# Side-chain choices in a minibinder for a Nitrospira DUF3426 protein

The target is a DUF3426 domain-containing protein from unclassified Nitrospira.

Target sequence: MGNFIWGIILTFGVLAYVGSHDQSDASARVDQVHSDYDFGVVNGEPDAGVVVKGTITNVGQQGTIRVKVHLSTSEGEWDREQNVVFRAGERKELRWFFHEPTVNVSNVQSRVSASP

Starting binder sequence: SEIVDVVDEIFDAMKGNDVDKMEKYWDKIVKLIMAGASEKDLKKALEKNLPGIDVEKLVEEINEALKEAGGDEKLFRQLLTQLIVDAWFESKQ

Computed backbone of the complex, before any changes:
């Protein structure tokens, strides 16, 4: 996806937010997704597996965003789900650990989806 | 030495379940080992942090992982991560 910045118009110093959403006050945007084989922690102990990281921004009002993570690999597919409260305009990096893949895993692909 | 310090920080982070610190120093140790950091210093640091582990064998396995990875940093990181996790659990038994 190509990105070009059109936000320069706010040089007058004050962002004004306008917006009330009809069904949900929050509105999710998934900005970045990255996955790699790395350390995690399970029951207070380090473990090795696939770590998925996702950066999500609430571009609406404060609310709960349901985040779903799908991991697809040479060894199988797995899902995680999390409900996260985001303040208006808040950007968070979220992290999920998948212990199921082994050191022999390849073809790691991840998808993060987020909705109010 | 730099590798000794990095290894100490990694195992401190493992004991404290500090994932951010583990990730920070894990990139460093992978690069240091691939760049040919002192094997003597690596053994010393691993012996200090992994009591009861046959560190000579572990370093041999790390060297085998370097050969298998063939310069692929991502693959070496993957192999090294499992080797260190396995050694850590073994040290706790």
């Amino acid at each position: 996806m190509g990105n070009f910045i059109w936000g320069i118009i706010l040089t007058f110093g004050v962002l004004a937010y306008v917006g009330s959403h009809d069904q949900s006050d929050a509105s999710a945007r998934v900005d970045q997704v990255h996955s790699d084989y790395d350390f995690g922690v399970v029951n207070g102990e380090p473990d090795a597996g696939v770590v998925v990281k996702g950066t999500i921004t609430n571009v609406g009002q404060q609310g709960t965003i349901r985040v779903k993570v799908h991991l697809s690999t040479s060894e199988g597919e797995w899902d995680r789900e999390q409900n996260v409260v985001f303040r208006a305009g808040e950007r968070k990096e979220l992290r999920w650990f998948f212990h199921e893949p082994t050191v022999n895993v390849s073809n790691v692909q991840s998808r993060v989806s987020a909705s109010p | 030495s730099e590798i000794v310090d990095v290894v100490d920080e990694i195992f401190d982070a493992m004991k404290g379940n500090d994932v951010d610190k583990m990730e920070k120093y894990w990139d460093k140790i992978v690069k240091l080992i691939m760049a040919g950091a002192s094997e003597k210093d690596l053994k010393k640091a691993l012996e200090k942090n992994l009591p009861g582990i046959d560190v000579e064998k572990l370093v041999e396995e790390i060297n085998e992982a370097l050969k298998e990875a063939g310069g692929d940093e991502k693959l070496f990181r993957q192999l090294l991560t499992q080797l260190i996790v396995d050694a850590w659990f073994e040290s706790k038994q």

However plausible they seem, the structures and binding effects described here are computed predictions, and none has been measured.

## 1. Lys74Met+Gln82Lys

On binder helix 5, Lys74 grazes target Asp36, while Gln82 hydrogen-bonds to target Tyr37 and rests against Val103. Would you expect Lys74Met+Gln82Lys to loosen the binder's hold?

Yes, the predicted hold is far looser, and the starting design remains the parent sequence. No reliable bound arrangement emerges. A charge beside nonpolar Val103 may be unwelcome, but the effects of the two mutations cannot be separated.

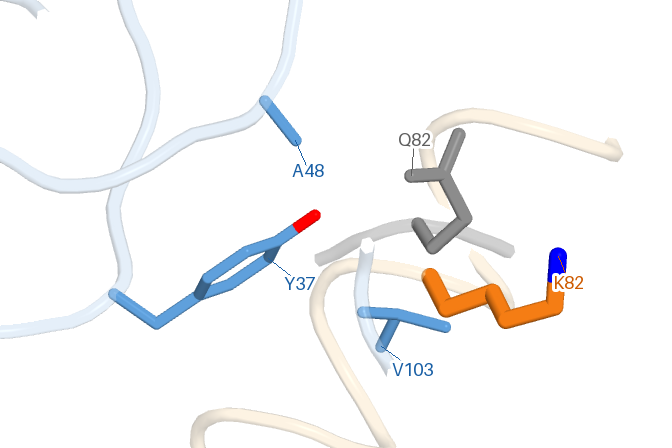
Gln82Lys is shown with the old side chain in gray, the new one in orange, and target Tyr37, Ala48 and Val103 in blue. Each close-up shows one of several predicted models, with close polar atoms joined by dashes; the description keeps to bonds found in a majority of the models.

## 2. Ile10Phe

Ile10, on binder helix 1, makes no lasting contact with the target. Does the Ile10Phe mutant enhance binding?

Yes, predicted binding improves greatly, and this mutant becomes the parent sequence. Phe10 reaches target Phe39, although binder Asn17 loses touch with target Val41. The larger ring probably fills space that isoleucine leaves open, adding to the nonpolar cluster around Phe39.

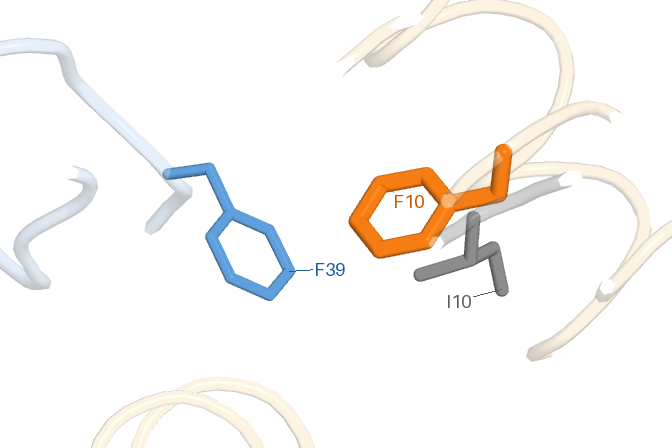
Ile10Phe is shown beside target Phe39.

## 3. Asp20Tyr

Asp20, on binder helix 2, forms a salt bridge with target Arg95. How does Asp20Tyr fare compared with the parent sequence?

It is predicted to fare about equally and is not kept. Tyr20 finds no steady partner, while binder Val19 gains contact with target Val41. The lost bridge seems dispensable, perhaps because binder Glu23 also pairs with Arg95.

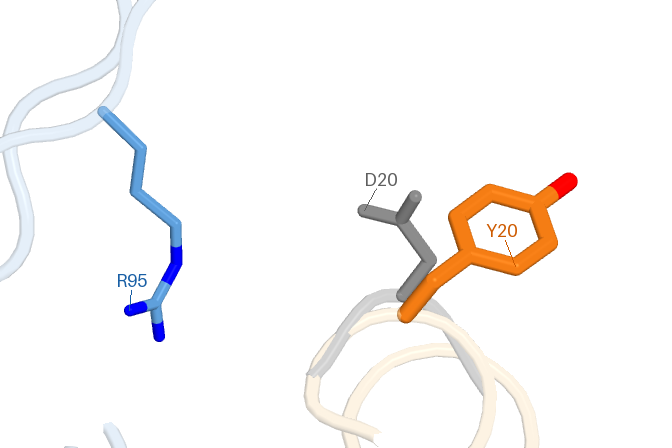
Asp20Tyr is shown with target Arg95.

## 4. Thr81Lys

Thr81, on binder helix 5, sits against target Tyr37, Asp38, Phe39 and Ala48. Would you expect Thr81Lys to weaken the binder's grip?

Yes, the computed grip weakens sharply, so threonine stays. The mutant cannot be placed on the target with confidence. A long, charged side chain probably fits poorly in this close, partly aromatic setting.

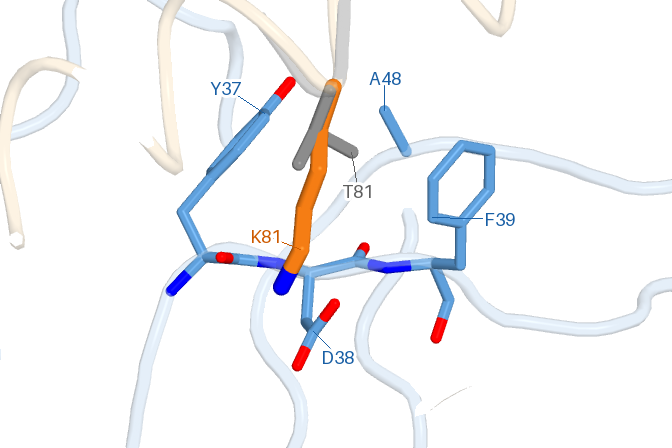
The Thr81Lys mutant is laid onto the parent's pose, with target Tyr37, Asp38, Phe39 and Ala48.

## 5. Gln82Asn

Binder Gln82 offers a hydrogen bond to target Tyr37 and lies against Val103. Does Gln82Asn enhance binding?

No, it reduces predicted binding and is set aside. Asn82 still meets Val103 but makes no bond to Tyr37. Being one carbon shorter, it probably leaves a polar amide at the interface without a partner.

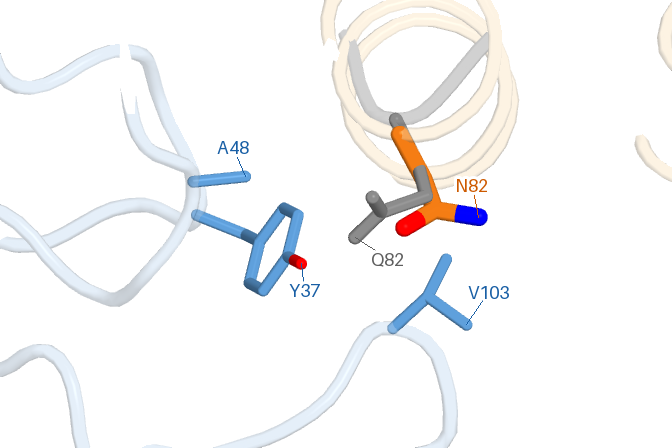
Gln82Asn is shown with target Tyr37, Ala48 and Val103.

## 6. Thr81Ile+Gln82Ala

Binder Thr81 touches target Tyr37, Asp38, Phe39 and Ala48, and its neighbor Gln82 engages target Tyr37 and Val103. How does Thr81Ile+Gln82Ala compare with the parent sequence?

It fares better in the prediction, and both mutations are carried forward. Ile81 keeps threonine's neighbors, and Ala82 retains Val103 while giving up the Tyr37 bond. Among other shifts, binder Asn17 gains a bond to the backbone of target Asn43, and binder Lys74 loses a salt bridge to target Asp36. A less polar helix face may be easier to bury, though neither mutation can be credited alone.

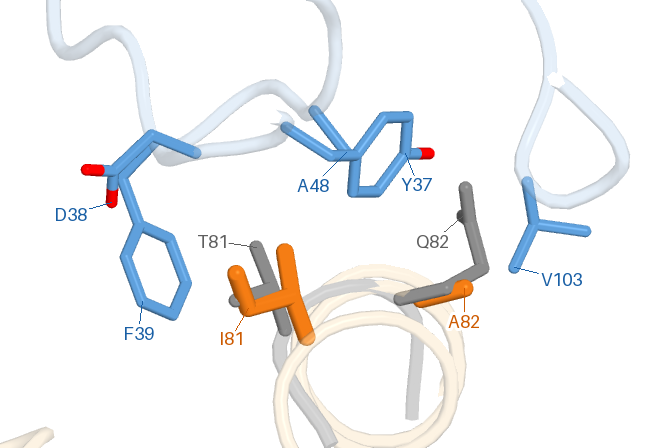
Thr81Ile+Gln82Ala is shown with target Tyr37, Asp38, Phe39, Ala48 and Val103.

## 7. Asn17Lys+Gln78Arg

Asn17, in a binder loop, hydrogen-bonds to the target backbone at Asn43 and Gly44. Binder Gln78, on helix 5, does likewise at target Val103 and Val105 and leans on Tyr37. Would you expect Asn17Lys+Gln78Arg to loosen the hold?

Yes, the modelled hold loosens, and the parent sequence stands. Lys17 keeps the Gly44 bond but loses Asn43, while Arg78 preserves glutamine's backbone bonds. Binder Val19 and Met22 lose contact with target Val41, but binder Lys92 gains a salt bridge to target Glu45. These mixed changes point to no clear cause.

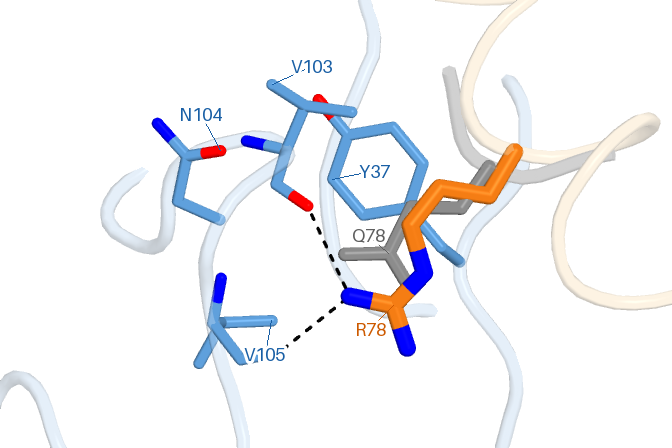
Gln78Arg is shown with target Tyr37, Val103, Asn104 and Val105.

## 8. Met14Tyr+Val19Ser

Met14, on binder helix 1, rests on target Pro46. Binder Val19, on helix 2, touches target Val41 and Arg95. Does Met14Tyr+Val19Ser enhance binding?

No, predicted binding falls steeply, and neither mutation is kept. Tyr14 still meets Pro46, and Ser19 trades its packing for a hydrogen bond to Arg95. Between them, binder Asn17 loses its bonds to the target backbone. Extra bulk at 14, lost nonpolar contact at 19, or both may unsettle this loop.

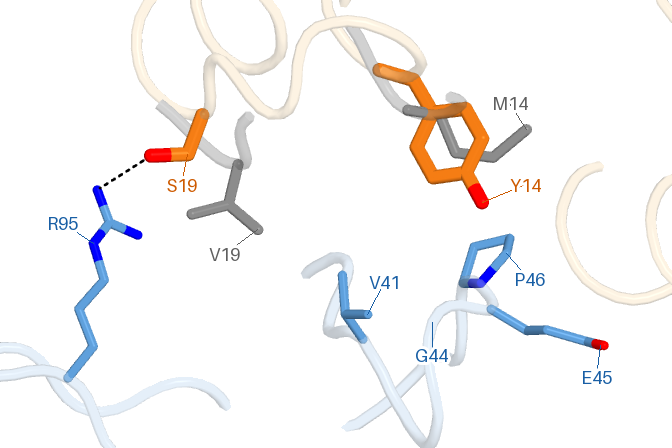
Met14Tyr+Val19Ser is shown with target Val41, Gly44, Glu45, Pro46 and Arg95.

## 9. Ala82Ser

The methyl group of binder Ala82 lies against target Val103. How does Ala82Ser fare relative to the parent sequence?

It is predicted to fare worse, so alanine stays. Ser82 still touches Val103, but among several shifts elsewhere, binder Arg77 loses its bond to the backbone of target Tyr37. As with asparagine here, the likely cost is a polar group that finds no hydrogen bond on the target.

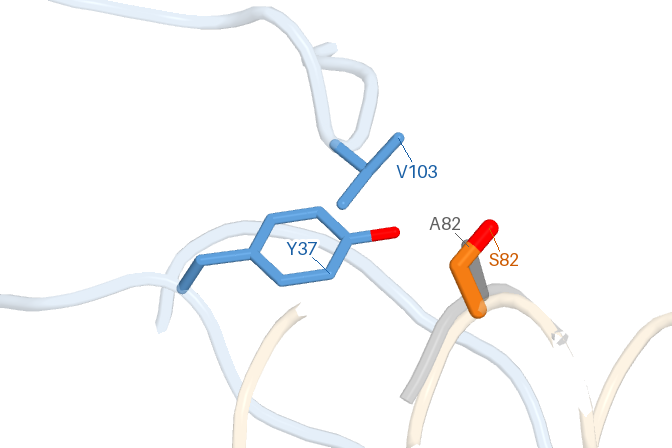
Ala82Ser is shown with target Tyr37 and Val103.

## 10. Leu79Ile

Leu79, on binder helix 5, only brushes target Val103. Would you expect Leu79Ile to loosen the binder's hold?

No, the predicted hold is essentially unchanged, and leucine is retained. Ile79 makes the same glancing contact. Exchanging similar side chains at the rim of the interface probably alters little that the target encounters.

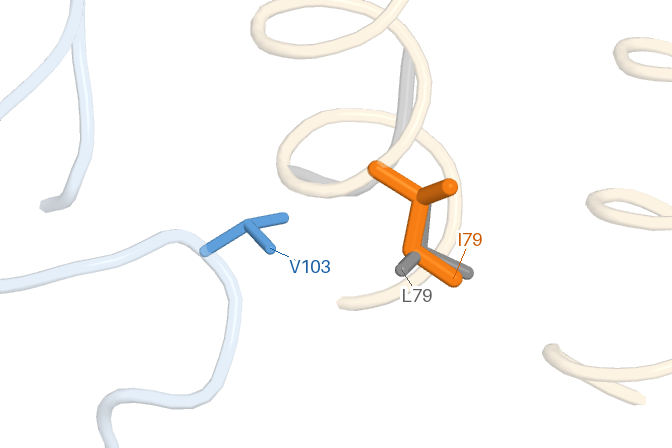
Leu79Ile is shown with target Val103.

## 11. Glu23Lys

Glu23, on binder helix 2, forms salt bridges with target Lys53 and Arg95, but also lies against the like-charged target Asp38. Does Glu23Lys enhance binding?

No, it greatly reduces computed binding and is dropped. Lys23 merely skims Asp38 and Lys53, and glutamate's bridges are gone, although binder Asp20 now pairs with Arg95. Matching the target's basic residues apparently matters more than relieving repulsion from Asp38.

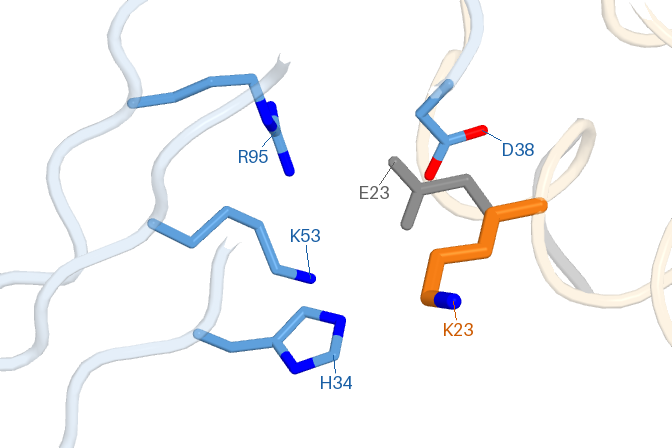
Glu23Lys is shown with target His34, Asp38, Lys53 and Arg95.

## 12. Arg77Ala+Trp88His

On binder helix 5, Arg77 pairs with target Asp38 and bonds to the Tyr37 backbone, while binder Trp88 covers target Glu45 and Pro46. How does Arg77Ala+Trp88His compare with the parent sequence?

It fares far worse in the prediction and is not adopted. His88 keeps Pro46 and hydrogen-bonds to Glu45, but Ala77 has no stable contact, and binder Gln78 loses its bonds to the target backbone. Removing arginine plausibly frees this part of the helix, though the smaller ring at 88 may contribute.

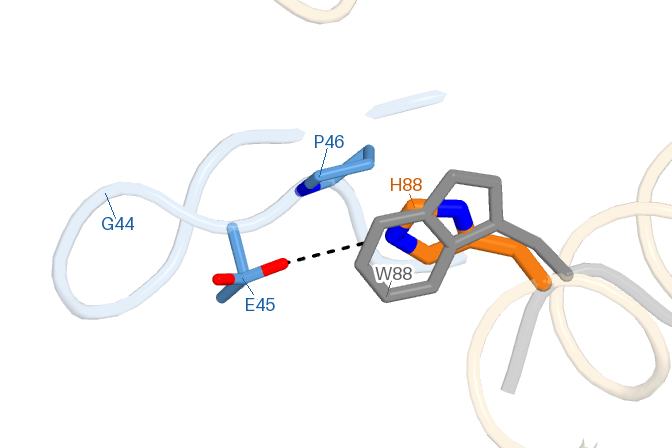
Trp88His is shown with target Gly44, Glu45 and Pro46.

## 13. Trp26Met

Trp26, on binder helix 2, presses against target Phe39. Would you expect Trp26Met to loosen the hold?

No, the predicted hold tightens, and this mutant becomes the parent sequence. Met26 keeps the Phe39 contact. Binder Val19 exchanges target Val41 for Phe39 and Gly40, and binder Asn17 lets go of target Asn43. Slimmer, flexible methionine may allow helix 2 to settle more comfortably around Phe39.

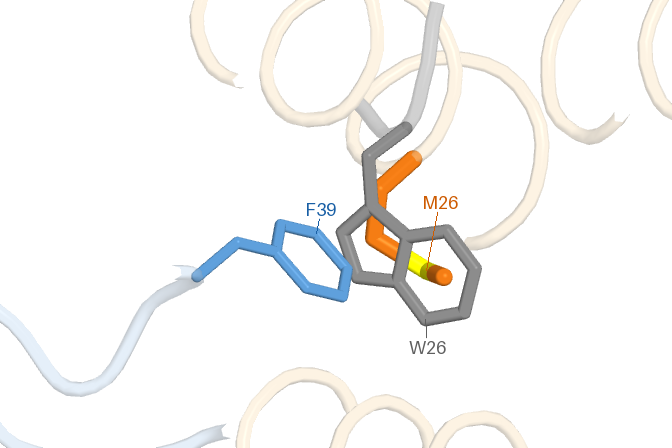
Trp26Met is shown beside target Phe39.

## 14. Asn17Trp+Val85His

Binder Asn17 now touches target Val41 and bonds to the Gly44 backbone. Binder Val85, on helix 5, nestles among target Phe39, Asp47 and Ala48. Does Asn17Trp+Val85His enhance binding?

No, modelled binding declines, and the parent sequence is retained. Trp17 lies on target Gly44 and Pro46 without the backbone bond. His85 keeps valine's neighbors and adds a hydrogen bond to Asp47. The lost loop bond or a larger, polar ring near Phe39 could outweigh that gain.

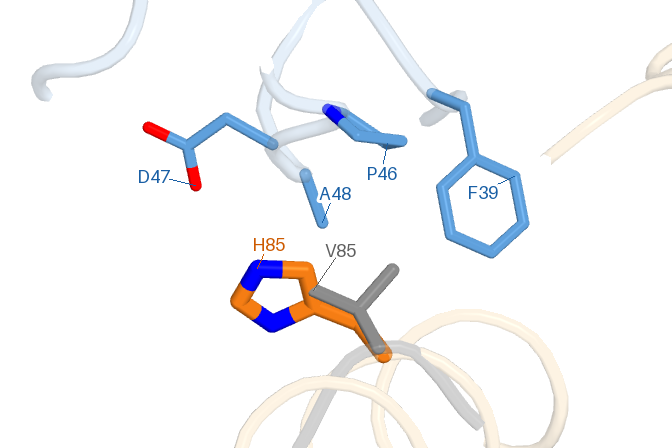
Val85His is shown with target Phe39, Pro46, Asp47 and Ala48.

## 15. Leu79Phe

Binder Leu79 is still only just within reach of target Val103. How does Leu79Phe fare compared with the parent sequence?

It is predicted to fare about equally and is not carried forward. Phe79 makes fuller contact with Val103, and binder Ile81 picks up target Asp38. Together with the isoleucine mutant, this suggests that the size and shape of a nonpolar residue matter little at this edge.

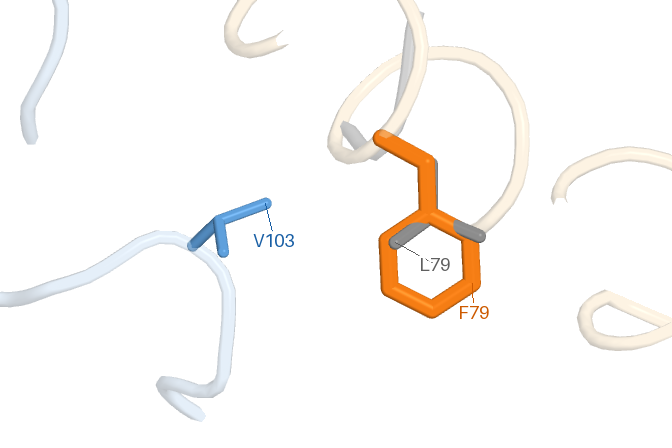
Leu79Phe is shown with target Val103.

## 16. Ile81Lys

Binder Ile81 lies against the aromatic target residues Tyr37 and Phe39. Would you expect Ile81Lys to weaken the grip?

Yes, the computed grip weakens, so isoleucine stays. Lys81 forms a salt bridge with target Asp38 and bonds to the Tyr37 backbone, but binder Arg77 loses those very interactions. Binder Trp88 also parts from target Pro46. Lysine seems to compete with arginine while placing charge in a largely nonpolar spot, which is consistent with the Thr81Lys result.

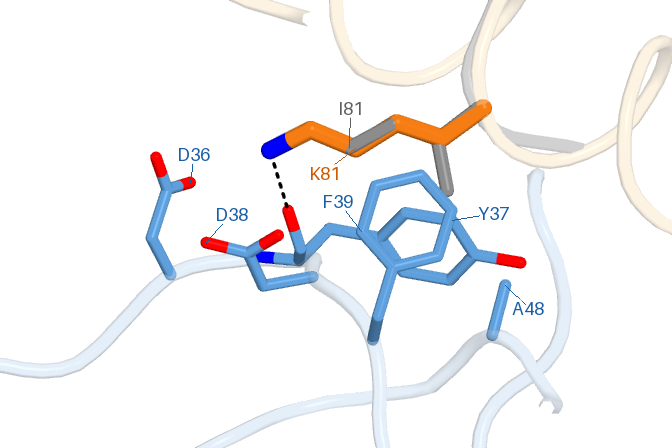
Ile81Lys is shown with target Asp36, Tyr37, Asp38, Phe39 and Ala48.

## 17. Gln78Phe

Binder Gln78 leans on target Tyr37 and hydrogen-bonds to the backbone of Val103 and Val105. Does Gln78Phe enhance binding?

No, it reduces predicted binding, and glutamine remains. Phe78 contacts Tyr37 and Val103, but its ring cannot supply those hydrogen bonds. Nonpolar contact apparently does not make up for leaving the target loop's backbone unpaired.

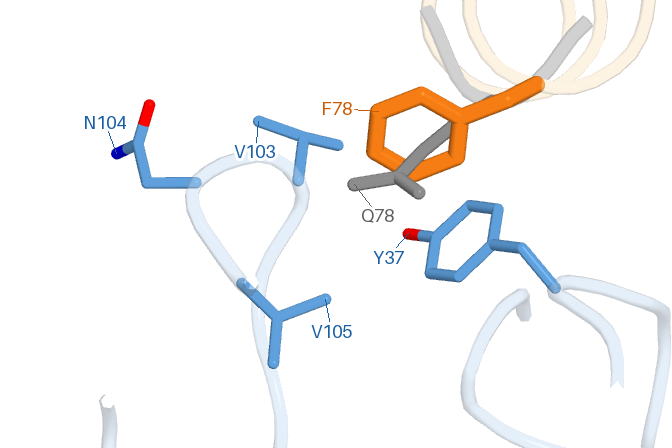
Gln78Phe is shown with target Tyr37, Val103, Asn104 and Val105.

## 18. Arg77Ile

Binder Arg77 holds a salt bridge to target Asp38 and a hydrogen bond to the Tyr37 backbone. How does Arg77Ile compare with the parent sequence?

It is predicted to fare far worse and is discarded. Ile77 makes no persistent contact, and the binder shifts its position on the target. Along with the mutant carrying Arg77Ala, this suggests that arginine's reach and charge help fix the binder in place.

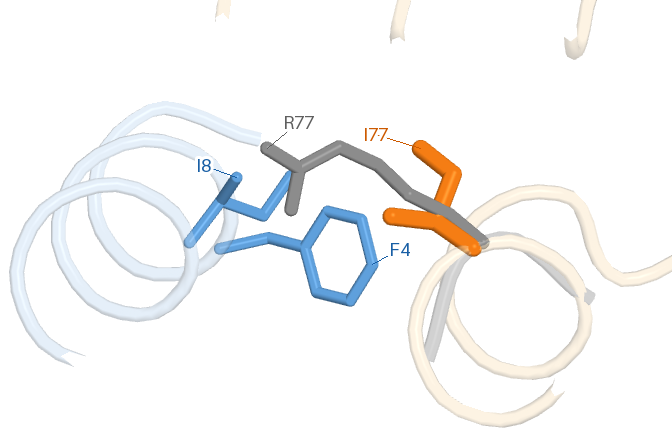
Arg77Ile is shown with the parent binder laid onto the mutant's pose, alongside target Phe4 and Ile8.

## The resulting design and what the target favors

The best design overall carries Ile10Phe+Trp26Met+Thr81Ile+Gln82Ala. It is predicted to bind far better than the start, and its interface is modelled with confidence.

Final binder sequence: SEIVDVVDEFFDAMKGNDVDKMEKYMDKIVKLIMAGASEKDLKKALEKNLPGIDVEKLVEEINEALKEAGGDEKLFRQLLIALIVDAWFESKQ

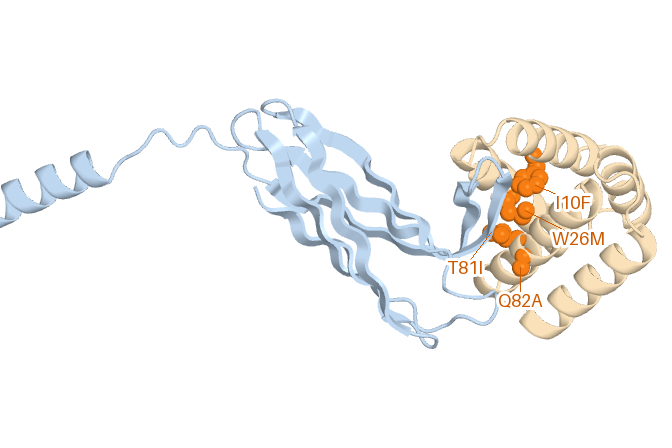
The whole final complex is shown with the target in pale blue, the binder in pale orange, and side chains that differ from the start as orange spheres.

The predictions favor a nonpolar cradle around target Phe39, built from binder Phe10, Val19, Met22, Met26, Ile81 and Val85. Fit appears to count for more than bulk, since a larger side chain helps at 10 and a smaller one at 26. Nearby, binder Met14 and Trp88 cover target Pro46, and binder Ala82 meets target Val103.

Around this core, they favor well-matched polar groups: binder Arg77 for target Asp38 and the Tyr37 backbone, binder Glu23 for target Lys53 and Arg95, and binder Gln78 for the backbone of target Val103 and Val105. Binder Asn17 bonds to the backbone of target Gly44, though its contribution is never isolated.

On the binder, the predictions argue against lysine at 23 or 81, short polar side chains at 82, and nonpolar replacements at 77 or 78. The substitutions tried at 20 and 79 make little predicted difference.